# Substitutions in an antibody Fv against Bphy_0213

The target was UPF0250 protein Bphy_0213 from Paraburkholderia phymatum.

Target sequence: MSPVNESLIDFPCDFPIKVMGKSHPDFQTTIVEVIRQFDGGFDAERVEVRPSSGGNYTGLTVTVRALNREHLDDIYRALTGHPMVKVVL

Starting Fv, numbered sequentially along each chain: VH: QVQLVQSGAEVKKPGSSVKVSCKASGGSSSHFRISWVRQAPGQGLEYLGYILITFDIARYNQKFKGRVTITADKSTSTAYMELSSLRSEDTAVYYCARYFYDEYTGKYKSYWGQGTMVTVSS VL: DVVMTQSPLSLPVTLGQPASISCRSSQSLLFSDGNNYLYWFQQRPGQSPRRLIYKASNRDSGVPDRFSGSGSGTDFTLKISRVEAEDVGVYYCMQMYERPLTFGQGTKLEIK

Folding the sequences together gives this model.
Amino acid sequence: MSPVNESLIDFPCDFPIKVMGKSHPDFQTTIVEVIRQFDGGFDAERVEVRPSSGGNYTGLTVTVRALNREHLDDIYRALTGHPMVKVVL
Amino acid sequence: QVQLVQSGAEVKKPGSSVKVSCKASGGSSSHFRISWVRQAPGQGLEYLGYILITFDIARYNQKFKGRVTITADKSTSTAYMELSSLRSEDTAVYYCARYFYDEYTGKYKSYWGQGTMVTVSS
Amino acid sequence: DVVMTQSPLSLPVTLGQPASISCRSSQSLLFSDGNNYLYWFQQRPGQSPRRLIYKASNRDSGVPDRFSGSGSGTDFTLKISRVEAEDVGVYYCMQMYERPLTFGQGTKLEIK
């Protein structure tokens, strides 16, 4: 589910997506692999990593190039349904 | 080696349907996007749509809305493209394609099926 | 839909000489990230297409360095510095700026 007010979005756009999951050595690599299926040519340098204070969870901000609302919603759906992902904002 | 192998040529009558398969093999095989493109004889390329096999998400060029259906079978790593209400204008070679990120070179690489000729005639 | 227009549509070239193919889009393909979402494909006679260039100027893995892409906004060029016999075929540009993805009409490269 996209939390953004869609009436104000001009597509295509850069869109930051916050992804939280339980800490795992492969978490970031796995999420990047998912994103590349939606955003061809995704640059892994566009990922910001935020570990939690307790180290139990890892947050990523992945900035994707969203082509239209349907494309962005597909990305959110794929991330939300992924077994390693707890929260998508 | 990554390969995309398509089903064989088909001859169809107007008004019928055709279903073309595209089997992905080799390489690391999960999480693939399979795109579909067609080429009428002597003409250029035309995009039909794609499927993300792992997520079962299919999206279509609006030009073909209501006539094209793209599906997949994860267990066999096979995508399918079905075009209904066939017309003579649908006579074309139908290609599946996928793009793959090569971690060793840091570059993308494309892979294409061999093409499937679909002929629509009375 | 974004219209992609190629020129020339037919390009006879002498072996070993350079070739240049132009592609123009009906709207800018330059995105706020500084990239142009323009792609080049090659289709040799009797073969499936293959991608040569992504994001206007980046060669796909395994593409010879005699192929180069350039341009920005609405005007793009594919250059072959020294044409070889294996370069015969049809070349297409494609945009991925917005859906639906659209191709140019193609440029047929032939040896004179």

All structures and binding effects described here were predicted computationally, not measured.

1. With leucine in place of heavy Lys109, glutamate in place of light Met96 and tyrosine in place of light Arg99, predicted binding came out stronger than for the starting design. Light Tyr99 kept contact with target Leu67 but gave up His71 and a salt bridge to Glu70. Light Glu96 preserved a backbone hydrogen bond to target Arg65, and neither residue at heavy 109 touched the target steadily. Elsewhere, light Ser32 gained a hydrogen bond to target Asp14. No single substitution could be credited, and this mutant became the running best.

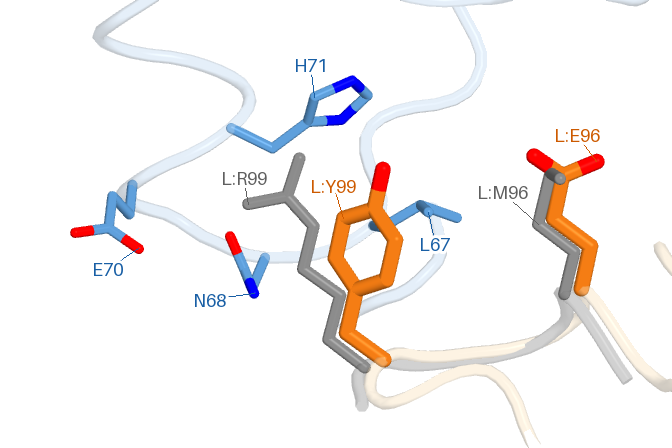
Light Arg99 to tyrosine and Met96 to glutamate, with old side chains gray, new ones orange, and target Leu67, Asn68, Glu70 and His71 blue. Each close-up shows one of several predicted models, with close polar atoms joined by dashes; the discussion ignores those that don't recur across predictions.

2. Asparagine in place of heavy His31, proline in place of heavy Glu103 and arginine in place of light Tyr99 made no clear difference to predicted binding. The arginine regained target His71, while the asparagine rested against target Gln37 without the earlier backbone hydrogen bond. The proline lost a marginal contact with target Arg36. Gains and losses may have cancelled, and the running best stood.

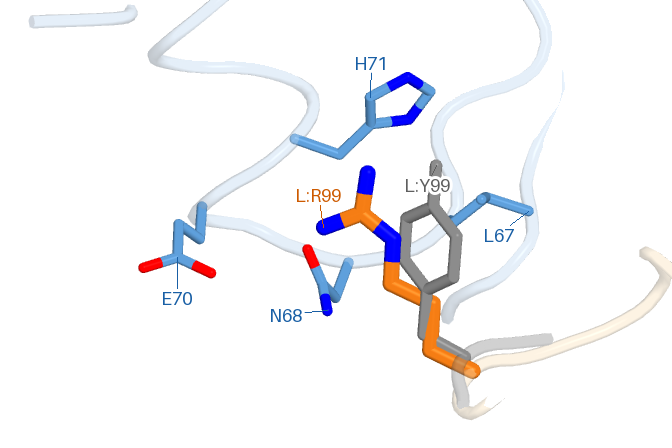
Light Tyr99 to arginine, with target Leu67, Asn68, Glu70 and His71.

3. When introduced together, phenylalanine in place of heavy His31, glutamine in place of heavy Phe32 and leucine in place of light Tyr97 slightly improved predicted binding. Heavy Phe31 lost target Gln37, but heavy Gln32 settled against it. Light Leu97 kept target Pro12 and dropped a backbone hydrogen bond to Arg65, which gained a salt bridge with light Glu96. That charge pairing may have offset the losses. All three substitutions were carried forward.

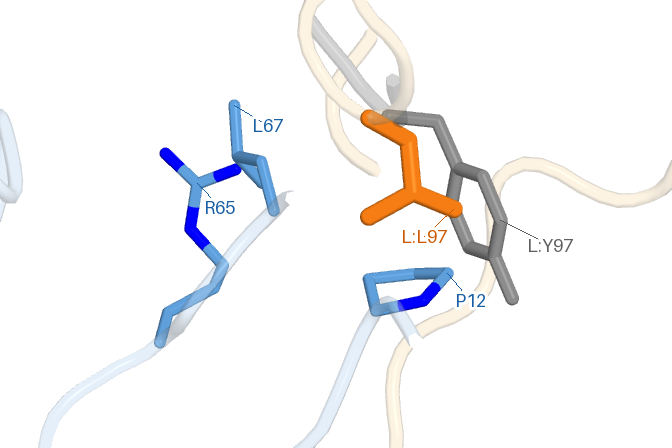
Light Tyr97 to leucine, with target Pro12, Arg65 and Leu67.

4. The mutant with asparagine in place of heavy Phe31, valine in place of heavy Leu52, tyrosine in place of light Leu97 and arginine in place of light Tyr99 had higher computed affinity. Light Tyr97 recovered its backbone hydrogen bond to target Arg65, and light Arg99 again reached target His71. The smaller valine still covered target Gln37 and Phe38, while the asparagine grazed target Glu33 and Gln37. The restored light-chain contacts plausibly contributed, and this became the running best.

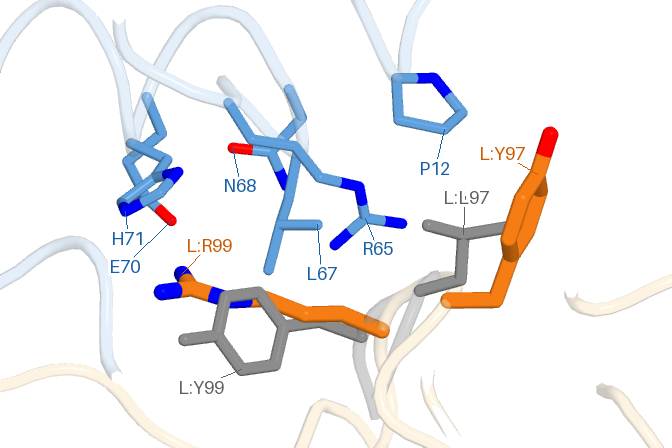
Light Tyr99 to arginine and Leu97 to tyrosine, with target Pro12, Arg65, Leu67 and His71.

5. A mutant carrying asparagine in place of both heavy Arg33 and light Phe31, plus tyrosine in place of light Asp33, was compared with the running best, and its predicted binding was far worse. Light Phe31 had lain across target Pro12, Cys13, Asp14 and Arg65, whereas asparagine only hydrogen-bonded to the Pro12 backbone. Light Tyr33 touched target Cys13 but could not keep the salt bridge to Arg46. Heavy Asn33 still bonded to the backbone of target Gln37. The pose shifted, perhaps because the light chain had lost an anchor.

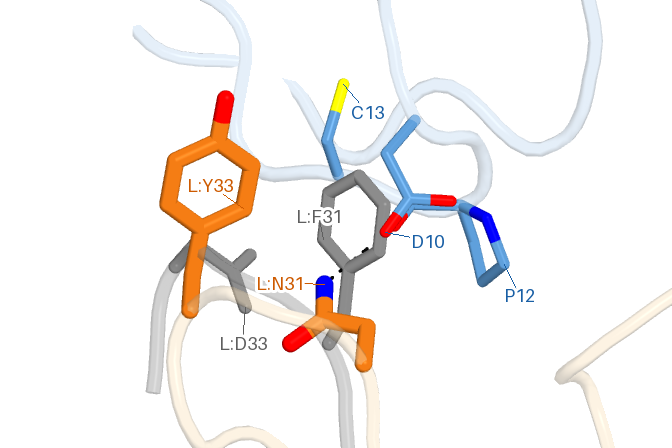
Light Phe31 to asparagine and Asp33 to tyrosine, with target Asp10, Pro12 and Cys13 and the old binder overlaid on the new pose.

6. Swapping in aspartate for light Phe31, tryptophan for light Tyr97 and histidine for light Arg99 left a far weaker predicted binder. The aspartate formed a salt bridge with target Arg65, but gave up the ring's broad packing and brought negative charge close to target Asp14, both likely costs. Backbone hydrogen bonds from light 96 and 97 to Arg65 also disappeared, and the histidine fell short of target His71.

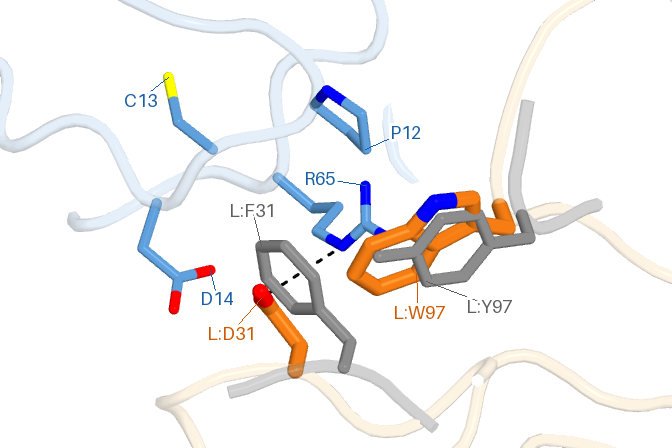
Light Phe31 to aspartate and Tyr97 to tryptophan, with target Pro12, Cys13, Asp14 and Arg65.

7. With leucine in place of heavy Gln32, modelled binding came out slightly stronger than for the running best. Both residues only brushed target Gln37, so the contacts did not explain the gain. The leucine was carried forward.

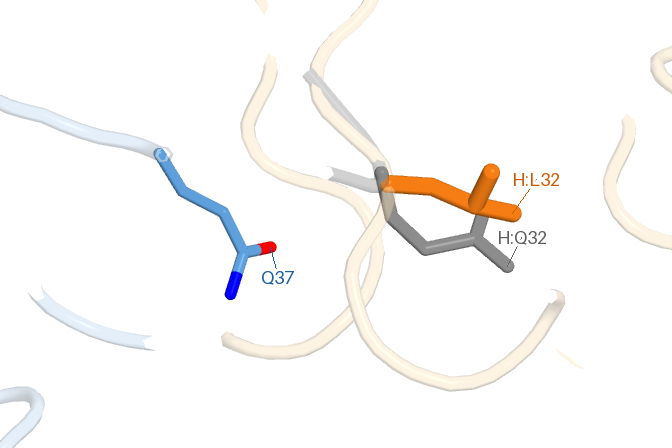
Heavy Gln32 to leucine, with target Gln37.

8. Leucine in place of heavy Asn31, tyrosine in place of light Phe31 and tryptophan in place of light Glu96 made predicted binding far worse. The tyrosine kept the ring's packing and added hydrogen bonds to target Cys13 and Asp14, and the tryptophan reached target Gly40 and Leu67. However, the leucine traded a hydrogen bond to target Glu33 for packing, and light Asp33 lost its salt bridge to target Arg46. Those losses, or removing a negative charge near target Arg65, may have outweighed the added contacts.

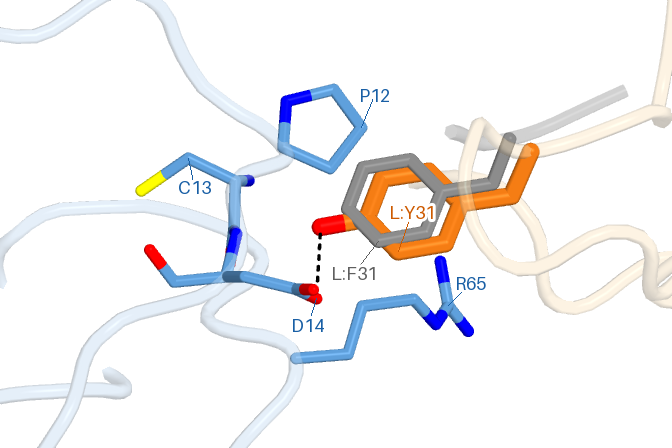
Light Phe31 to tyrosine, with target Pro12, Cys13, Asp14 and Arg65.

9. When introduced into the running best, asparagine in place of heavy Leu32, lysine in place of heavy Leu109, isoleucine in place of light Glu96 and tyrosine in place of light Arg99 impaired predicted binding. The tyrosine exchanged target His71 for Asn68, while the other three positions behaved as before. The contacts offered little explanation, although those three substitutions each removed a residue from an earlier improved mutant.

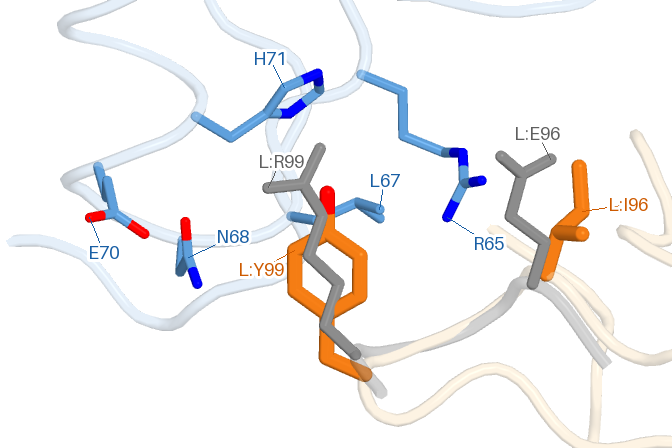
Light Arg99 to tyrosine and Glu96 to isoleucine, with target Arg65, Leu67, Asn68 and His71.

10. The mutant with histidine in place of heavy Asn31, tyrosine in place of heavy Arg59, aspartate in place of heavy Tyr108 and valine in place of light Glu96 had far lower computed affinity. It could not be placed reliably on the target, so its contacts were unknown. Heavy Arg59 had formed salt bridges with target Glu70 and Asp74, and heavy Tyr108 had engaged target Arg36, Gly41 and the Phe42 backbone. Removing both the charge and the ring was a plausible cause.

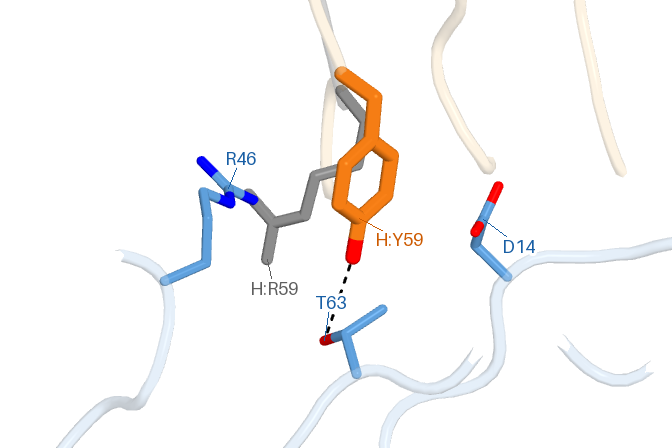
Heavy Arg59 to tyrosine, with target Asp14, Arg46 and Thr63 and the old binder overlaid on the new pose.

11. A mutant carrying aspartate in place of heavy Asn31, histidine in place of heavy Arg33 and phenylalanine in place of heavy Tyr99 was judged worse than the running best in predicted binding. The aspartate contacted target Gln37 instead of hydrogen-bonding to Glu33, possibly because like charges repel. The histidine kept the bond to the Gln37 backbone, and heavy 99 still made no lasting contact. Heavy Tyr108 also lost its hold on target Arg36 and Gly41.

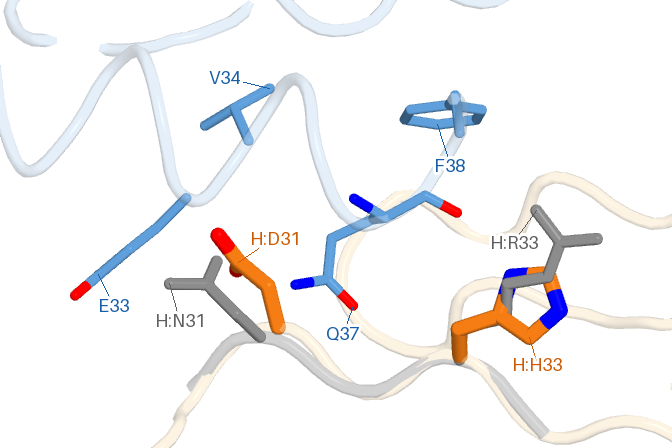
Heavy Asn31 to aspartate and Arg33 to histidine, with target Glu33, Val34, Gln37 and Phe38.

12. Swapping in glutamine for heavy Asn31, tyrosine for heavy Val52 and phenylalanine for heavy Ile57 left a far weaker predicted binder. Both new rings met target Phe38, but heavy 52 lost target Gln37, heavy Phe55 lost target Val34, and heavy Arg33 lost its bond to the Gln37 backbone. The glutamine made no hydrogen bond to target Glu33. Two larger side chains may have crowded this helical surface.

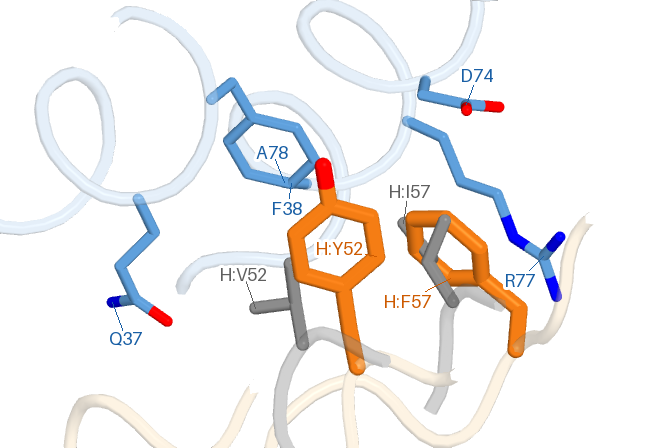
Heavy Ile57 to phenylalanine and Val52 to tyrosine, with target Gln37, Phe38, Asp74 and Arg77.

13. With lysine in place of heavy Asn31, tryptophan in place of heavy Phe55 and glutamine in place of light Lys55, modelled binding came out slightly weaker. The tryptophan reached target Gly81 and His82 but left Val34. Hydrogen bonds from heavy 31 to target Glu33 and from light 55 to the backbone of target Gly41 were lost, and the larger ring's contacts apparently did not quite compensate.

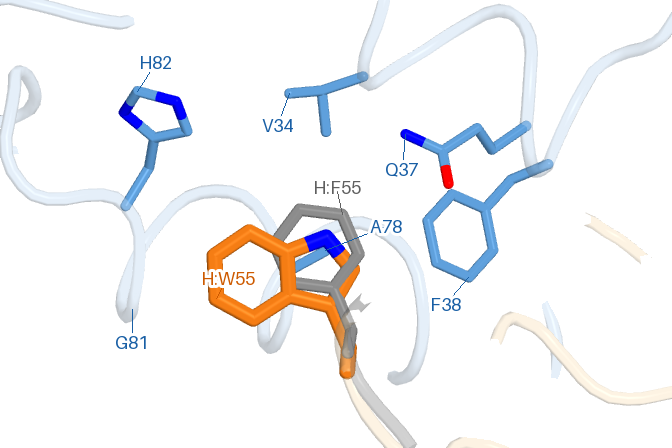
Heavy Phe55 to tryptophan, with target Val34, Phe38, Ala78, Gly81 and His82.

14. Valine in place of heavy Phe55, threonine in place of heavy Tyr99 and arginine in place of light Ser32 made no clear difference to predicted binding. The valine kept target Ala78 but lost Val34 and Phe38, while the arginine turned a glancing contact with target Asp14 into a salt bridge. These effects may have balanced. The threonine made no stable contact, and the running best stood.

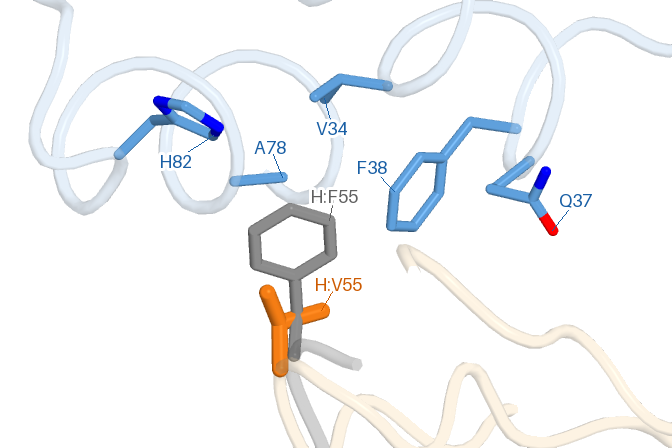
Heavy Phe55 to valine, with target Val34, Phe38 and Ala78.

15. When introduced alone, threonine in place of heavy Tyr99 had no appreciable effect on predicted binding. Neither side chain touched the target consistently, which probably explained the tolerance. The substitution was not kept.

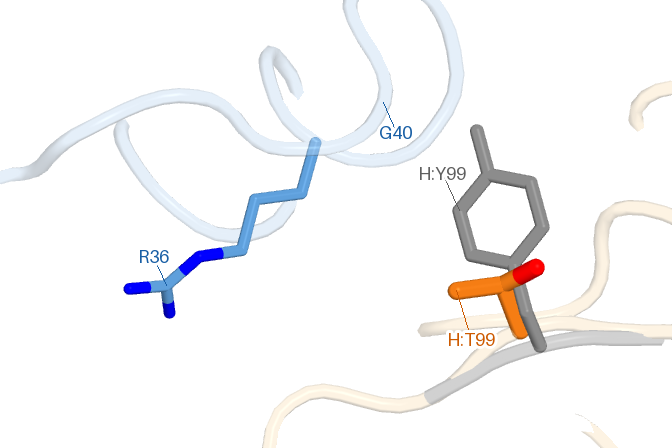
Heavy Tyr99 to threonine, with target Arg36 and Gly40.

The overall best was mutant 7, predicted to bind far better than the start, with a moderately confident interface. It differed from the start by heavy Asn31, Leu32, Val52 and Leu109, and light Glu96.

Final Fv: VH: QVQLVQSGAEVKKPGSSVKVSCKASGGSSSNLRISWVRQAPGQGLEYLGYIVITFDIARYNQKFKGRVTITADKSTSTAYMELSSLRSEDTAVYYCARYFYDEYTGKYLSYWGQGTMVTVSS VL: DVVMTQSPLSLPVTLGQPASISCRSSQSLLFSDGNNYLYWFQQRPGQSPRRLIYKASNRDSGVPDRFSGSGSGTDFTLKISRVEAEDVGVYYCMQEYERPLTFGQGTKLEIK

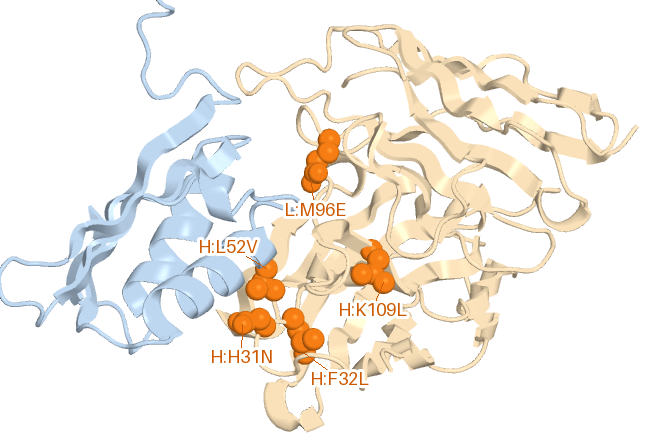
The final complex, with the target pale blue, the binder pale orange and side chains differing from the start as orange spheres.

On the light chain, the predictions favored phenylalanine at 31 across target Pro12 to Asp14, aspartate at 33 facing target Arg46, and Glu96 and Tyr97 presenting their backbones to target Arg65. On the heavy chain, they favored hydrophobic Val52, Phe55 and Ile57 around target Phe38, a neutral hydrogen-bond donor at 31 for target Glu33, arginine at 59 against target Glu70 and Asp74, and tyrosine at 108 against target Arg36. They disfavored mutants that made light 31 more polar, put rings at both heavy 52 and 57, or removed heavy Arg59 and Tyr108 together. Because most substitutions came in groups, these preferences for individual positions remained inferences.